The target was the glycosyl transferase family 28 C-terminal domain-containing protein from Kribbella.

Target sequence: MNEWDVLVILGTDHHRFDRLVGWVDDFLELPGNEARTALVQLGSTTAPRRAQGVGIVAYDELQALMRRSTAVVTHGGPATMLEVRKQGRKPVVVPRDPLLNEHVDQHQQEFSRRMGAMGLVTLCEDRATFLAAVSAVLADPAAHTVSAEENHRDSLQLMAAVDVTGRIIDGLAVQHARRRLRTP

Starting nanobody, numbered sequentially along the chain: EVQLVESGGGLVQPGGSLRLSCAASGRTDNINGEAWYRQAPGKGRELVAGITKDGRTDYADSVKGRFTISRDNAKNTLYLQMNSLRPEDTAVYYCAATIYFSQGTDIFPERFFNYWGQGTLVTVSS

Structure prediction before any mutation:
Amino acid sequence: MNEWDVLVILGTDHHRFDRLVGWVDDFLELPGNEARTALVQLGSTTAPRRAQGVGIVAYDELQALMRRSTAVVTHGGPATMLEVRKQGRKPVVVPRDPLLNEHVDQHQQEFSRRMGAMGLVTLCEDRATFLAAVSAVLADPAAHTVSAEENHRDSLQLMAAVDVTGRIIDGLAVQHARRRLRTP
Amino acid sequence: EVQLVESGGGLVQPGGSLRLSCAASGRTDNINGEAWYRQAPGKGRELVAGITKDGRTDYADSVKGRFTISRDNAKNTLYLQMNSLRPEDTAVYYCAATIYFSQGTDIFPERFFNYWGQGTLVTVSS
């Protein structure tokens, strides 16, 4: 039995991501979602109105939460998106937007759009798309899981594409340096 | 890891008072809410009272006006002052703590409590 209907990972970026927290609360306030639960792993963002917040948790605890949550929503951080897939979930991704002072540059948006175009994540860049995406995952969770075989195959294809373009390898190298516990 | 130890239970006559204490130890700095639950014989466990780190409280309707939850931050101790006790207050009382927080009114659902004490028995009998 999954512990949470929705897990939301905001990362450790000091920039606020109140927009996404508000969308999560909006989802929980939709008719028919009265019994739904959401956990938001916060950094420097305002506490949720309806969802439950939690501060920094150990990385292995976060991995366990990914496995015990039906829908996993994440910011546009490349390593987090790939880890969510490794833990068996196709993430719903809401990239931080530097024009909204949520990040310093467009890297999350650019990477998330590429991952979305490859079908590896469900990209959401507006509120209506986000609400629909989370609803769809909860309505049919099996359609939004990622098997170990599927993740391995997709990772090989992603690495081959990155070698040609060069950008995703840069993202993986930065995140690998931060997370010595990540699998190769 | 957080350990919670309740004390103060016992036998009291109807109309009497008791004060329960819950001493917390370990990594208590990440605790954002605390509560008292109770379980009467043959019944499910129910919320009695809760208090958040920022001081918001909630009470079961059956105890409003009779019970008061409070916290001594210096002693890392949660209290439940129980006045005007009735036989239906007879139960095992549990202290619980959560690492979760919210601005909403549904701040003390049992499933979100991470840490629990062993319980202390309160018996109200004439």
């Amino acid at each position: 039995m999954n512990e949470w209907d929705v897990l939301v990972i905001l990362g450790t970026d000091h920039h606020r991501f109140d927009r996404l927290v508000g969308w999560v609360d909006d989802f929980l306030e939709l008719p028919g979602n009265e019994a739904r639960t959401a956990l938001v792993q916060l950094g420097s963002t305002t506490a949720p109105r309806r969802a439950q917040g939690v501060g920094i948790v150990a990385y292995d605890e976060l991995q366990a939460l990914m496995r015990r949550s039906t829908a996993v929503v994440t910011h546009g951080g490349p390593a987090t998106m790939l880890e969510v897939r490794k833990q068996g979930r196709k993430p719903v991704v809401v990239p931080r937007d530097p024009l909204l002072n949520e990040h310093v540059d467009q890297h999350q948006q650019e990477f998330s759009r590429r991952m979305g175009a490859m079908g590896l994540v469900t990209l959401c860049e507006d509120r209506a798309t986000f609400l629909a995406a989370v609803s769809a995952v909860l309505a049919d969770p099996a359609a939004h899981t990622v098997s170990a075989e599927e993740n391995h195959r997709d990772s090989l294809q992603l690495m081959a594409a990155v070698d040609v373009t060069g950008r995703i390898i840069d993202g993986l190298a930065v995140q690998h340096a931060r997370r010595r516990l990540r699998t190769p | 890891e957080v350990q919670l130890v309740e004390s103060g239970g016992g036998l009291v006559q109807p109309g009497g008072s008791l004060r329960l204490s819950c001493a917390a130890s370990g990594r208590t700095d990440n605790i954002n809410g605390e509560a008292w639950y109770r379980q009467a014989p043959g019944k499910g466990r129910e919320l009695v009272a809760g208090i958040t780190k920022d001081g918001r409280t909630d009470y079961a309707d059956s105890v409003k006006g009779r019970f008061t939850i409070s916290r001594d931050n210096a002693k890392n101790t949660l209290y439940l002052q129980m006045n005007s006790l009735r036989p239906e207050d007879t139960a095992v009382y549990y202290c619980a703590a959560t690492i979760y927080f919210s601005q909403g009114t549904d701040i003390f659902p049992e499933r979100f409590f991470n840490y629990w004490g062993q319980g202390t028995l309160v018996t109200v009998s004439s």

All structures and changes in binding were predicted computationally, and none was measured at the bench.

## Mutant 1

The nanobody mutant I99R/F101K/R111E ranked far worse than the starting design, which remained the parent. In the parent's CDR3, I99 and F101 lay against target V54, F101 also met L42, A47 and G53, and R111 hydrogen-bonded to the target's E3 backbone. The mutant could not be placed reliably, perhaps because charged side chains suited this largely nonpolar patch poorly.

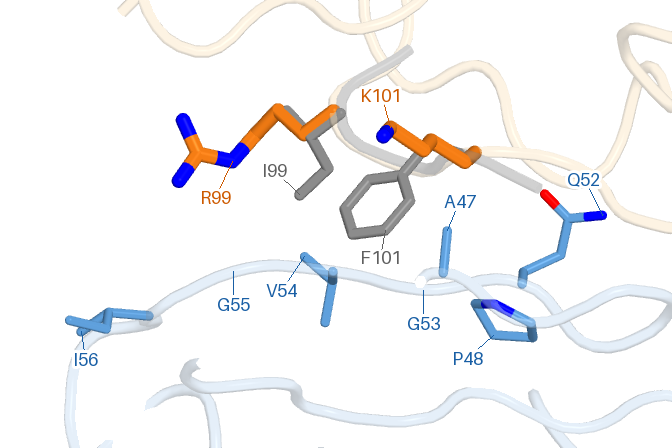
F101K and I99R laid onto the parent's pose near target A47, G53 and V54, with old side chains gray, new ones orange and target residues blue. Only one of the repeated predictions is pictured each time, with dashes for its possible hydrogen bonds; the text goes by what most predictions agree on, which may be fewer bonds.

## Mutant 2

Q103R/D106R/F113M scored above the parent and replaced it. Binder R103 kept the glutamine's hydrogen bonds to the backbone of target A47 and P48 and added packing against T46 and R49, despite the latter's like charge. Binder R111 gained a backbone hydrogen bond to target N2, while R106 and M113 made no stable contact. The wider packing may have helped, although no mutation was tested alone.

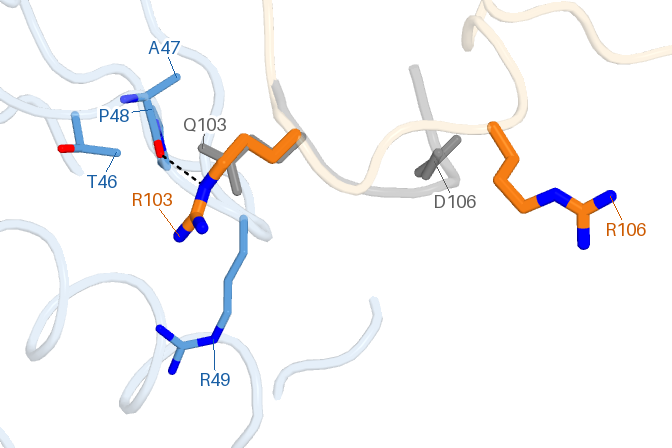
Q103R and D106R with target T46, A47, P48 and R49.

## Mutant 3

G33A/D58N ranked level with the parent and was not kept. Neither position, in CDR1 and CDR2 respectively, engaged the target before or after mutation. Binder R103 lost its packing against target A47 at no evident cost.

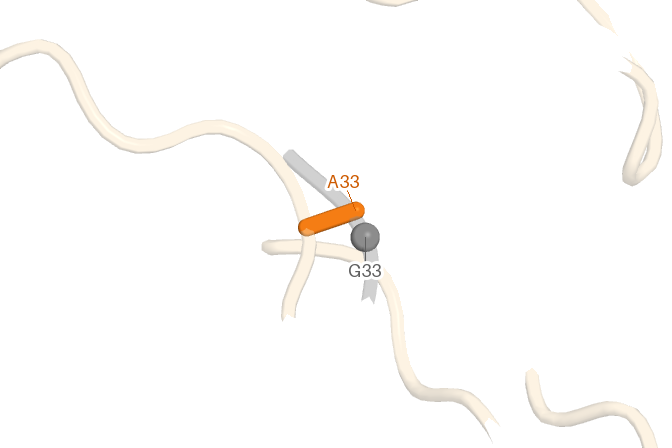
G33A, with no target residue near enough to be drawn.

## Mutant 4

S102I/R103D/G104Y came out far behind in the prediction. All three parent residues had hydrogen-bonded to the backbone of the target loop spanning A47 to A51, and the mutant had no dependable pose. Isoleucine lacks serine's hydroxyl and tyrosine needs much more room than glycine, so either could have disrupted the fit, as could the shorter, acidic residue at 103.

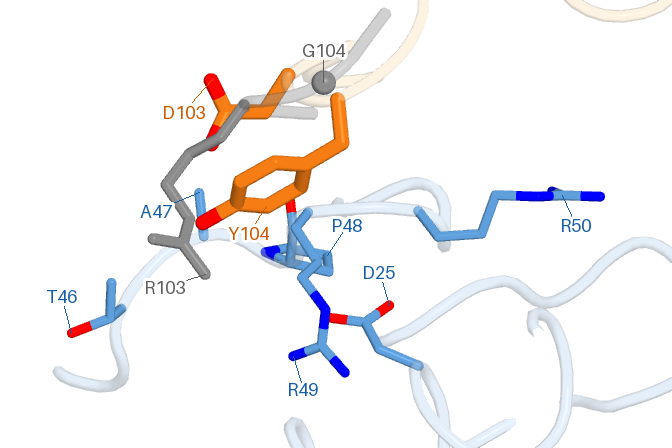
R103D and G104Y superimposed on the parent's pose beside target T46 to R50.

## Mutant 5

T28I/P109R outperformed the parent in silico and was carried forward. Neither binder position, in CDR1 and CDR3, touched the target consistently in either design, so the contacts did not explain the gain.

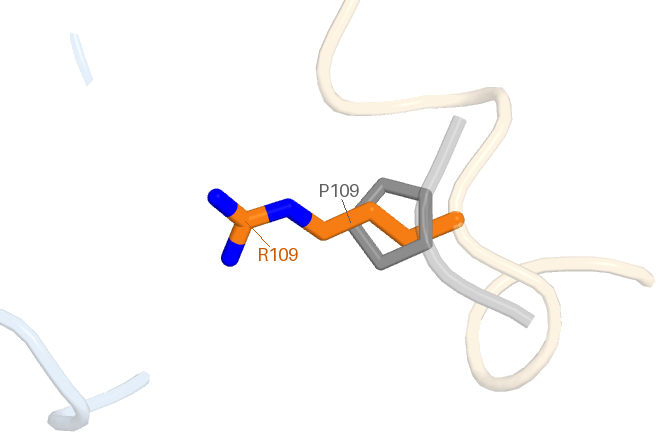
P109R, with no target residue within drawing distance.

## Mutant 6

G104S/I107V/R111K was computed to be favorable and became the parent. Binder G104 had by now lost its steady contact, and serine there brushed target R49 and R50. V107 grazed target Q52 as isoleucine had, while K111 kept the backbone hydrogen bond to target N2 but lost the bond to E3. Binder S102 also gained packing against target Q52, so a subtle adjustment of CDR3 may have contributed.

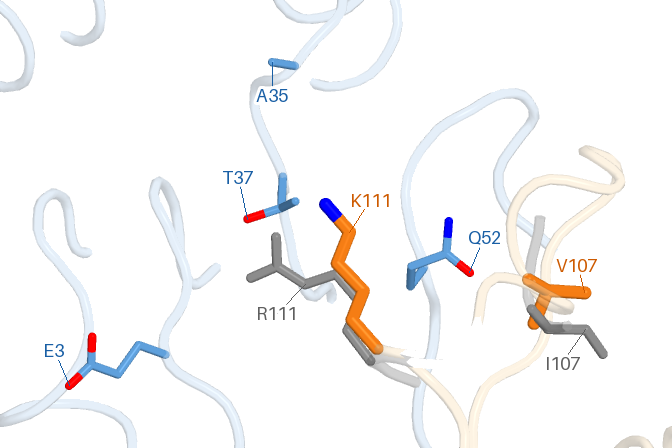
R111K and I107V with target E3, A35, T37 and Q52.

## Mutant 7

Y100W/V107Q/K111M scored far below the parent. Binder Y100 had nestled among target W4, L39, Q52 and V54, whereas V107 only skimmed Q52 and K111 made its backbone bond to N2. No convincing complex was predicted. The larger indole may not have fitted the tyrosine's site, but its effect could not be separated from those of the other mutations.

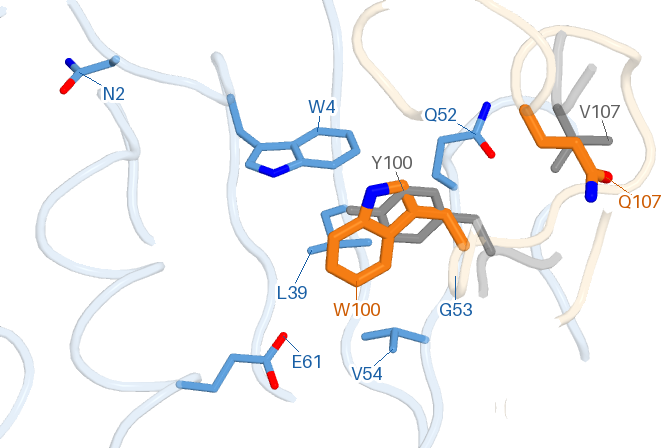
Y100W and V107Q with target residues including W4, L39, Q52 and V54.

## Mutant 8

The prediction put I99N/K111V/F112Y far behind the parent. Binder I99 had rested on target V54, K111 had bonded to N2, and F112 had packed against W4 and Q52. The mutant's placement was uncertain, possibly because an amide and a hydroxyl were introduced where nonpolar side chains had met the target.

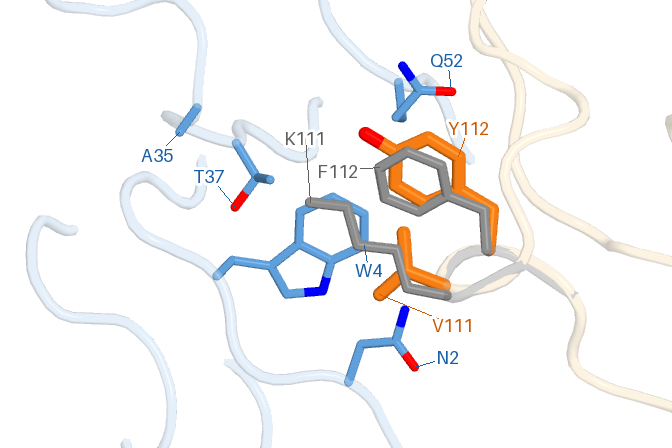
F112Y and K111V laid onto the parent's pose near target N2, W4, T37 and Q52.

## Mutant 9

F101N/S102A underperformed heavily in silico. Binder N101 retained the main-chain hydrogen bond with target G53 but lost the ring's packing against L42, A47, P48, G53 and V54. Binder A102, lacking a hydroxyl, no longer bonded to the backbone of target P48 and A51 and made only glancing contact. Backbone pairing thus appeared insufficient without these side-chain interactions.

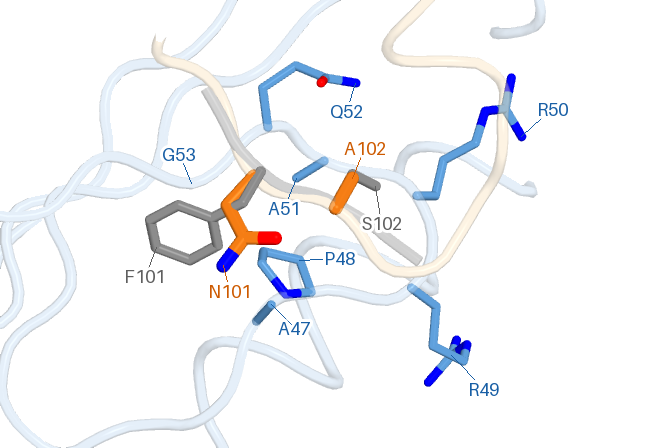
F101N and S102A against target A47 to G53.

## Mutant 10

I99Y/F101V/S102M ranked much worse than the parent and yielded no reliable pose. Valine was probably too small to span the target patch from L42 to V54 as binder F101 had, and methionine could not reproduce the hydrogen bonds of S102. Tyrosine also added bulk where I99 had met target V54.

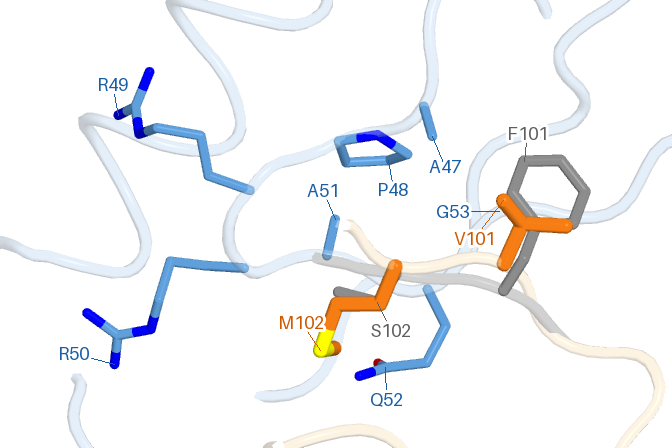
F101V and S102M beside target A47 to G53.

## Mutant 11

S102P/S104D/R106L was computed to be strongly unfavorable. In this parent, binder R106 hydrogen-bonded to the backbone of target E34 and lay against R50 despite their shared charge, while S104 was peripheral. The mutant could not be positioned with confidence. Leucine and proline lack the side-chain donors of R106 and S102, and proline may also have distorted CDR3.

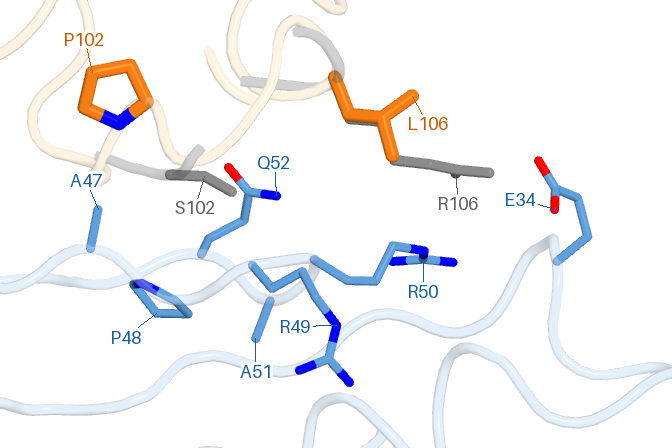
S102P and R106L overlaid on the parent's pose near target E34, P48, R50 and A51.

## Mutant 12

I99L/S102G fell far below the parent in the ranking. Binder L99 only brushed target G53 and V54, G102 lost the serine's hydrogen bonds to P48 and A51, and binder Y100 ceased to pack against target Q52. Even these modest chemical changes seemed to loosen the interface, although their separate contributions were unresolved.

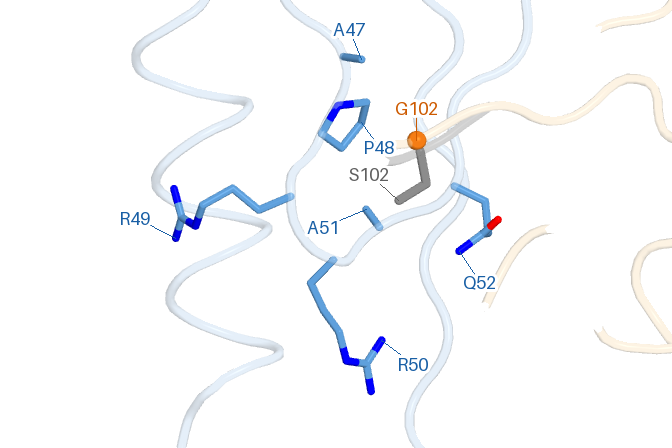
S102G alongside target A47 to Q52.

## Mutant 13

Y100D/F101W/S104I scored far below the parent, with no trustworthy pose. Aspartate removed the binder ring that had covered target W4 and L39, tryptophan enlarged the one beside target A47 and G53, and isoleucine replaced a serine near target R49 and R50. Lost packing and crowding were both plausible causes.

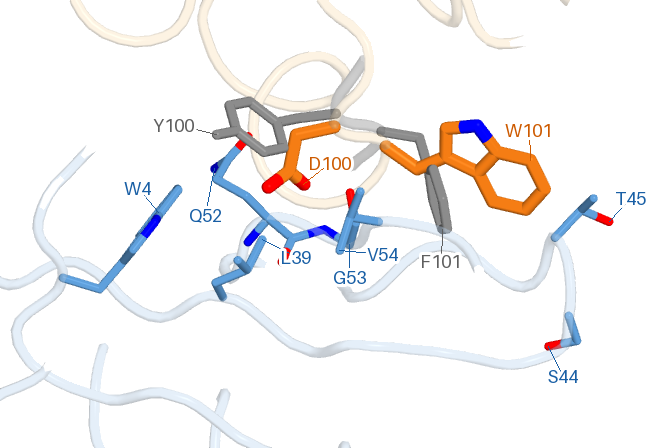
F101W and Y100D laid onto the parent's pose near target W4, L39, G53 and V54.

## Mutant 14

F101T/S102I/S104E came out far behind in the prediction, and its binding mode was unresolved. The likeliest explanation was the joint removal of the binder's F101 ring and S102 hydroxyl, both of which had engaged target P48 and nearby residues. Glutamate at a position near target R49 and R50 did not compensate.

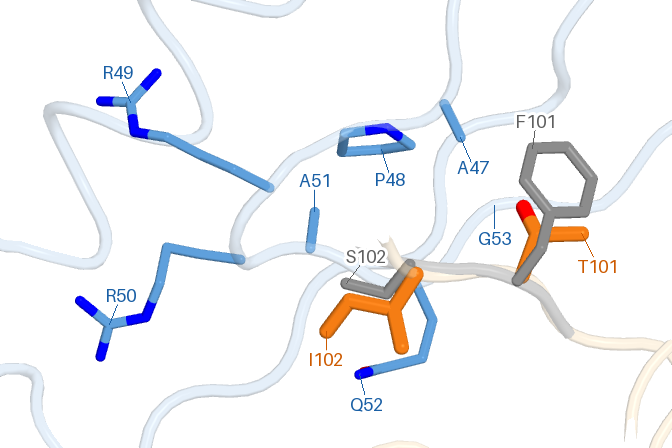
F101T and S102I with target A47 to G53.

## Mutant 15

D29S/G33A/E110A scored about the same as the parent, which was retained. None of these binder positions had a lasting target contact in either design. Binder F112 gained packing against target T37 without apparent benefit.

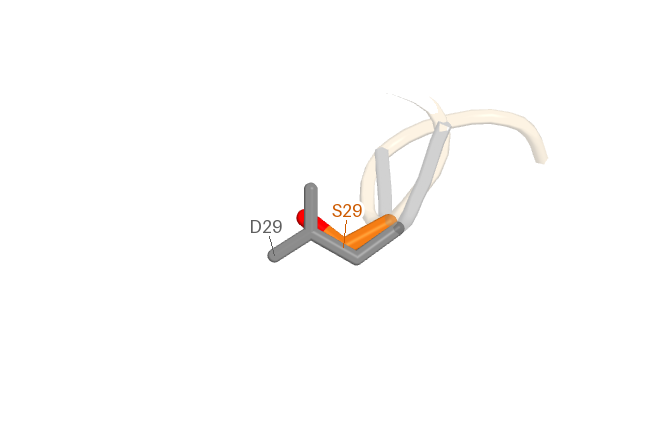
D29S, with no target residue close enough to show.

## Final design and target preferences

The best design was mutant 6, which carried T28I/Q103R/G104S/D106R/I107V/P109R/R111K/F113M. It ranked far better than the starting nanobody, and its interface was predicted with confidence.

Final sequence: EVQLVESGGGLVQPGGSLRLSCAASGRIDNINGEAWYRQAPGKGRELVAGITKDGRTDYADSVKGRFTISRDNAKNTLYLQMNSLRPEDTAVYYCAATIYFSRSTRVFREKFMNYWGQGTLVTVSS

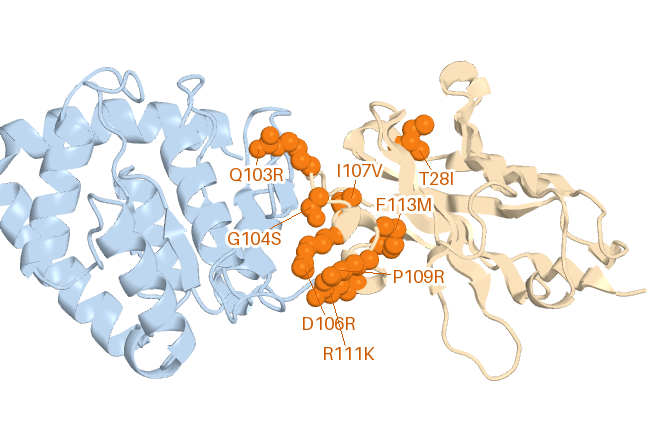
The final complex, with the target pale blue, the binder pale orange and side chains differing from the start as orange spheres.

The predictions favored a CDR3 that preserved I99, Y100, F101, S102 and F112. This placed a branched aliphatic residue on target V54, aromatic rings at 100 and 112 against target W4 and Q52, and phenylalanine at 101 across target L42, A47 and P48, with its backbone paired to G53. Position 102 appeared to need a small hydrogen-bond donor for the backbone of target P48 and A51. Around this core, long basic side chains were accommodated at binder 103, 106 and 111, with the arginines packing even against target R49 and R50.

Every mutant that altered a core residue ranked far worse, although each carried several mutations, so no single requirement was isolated. On that evidence, the predictions argued against adding charge or polarity to the nonpolar contacts, resizing the aromatic rings or removing the S102 hydroxyl. They favored keeping the core intact and varying the positions around it.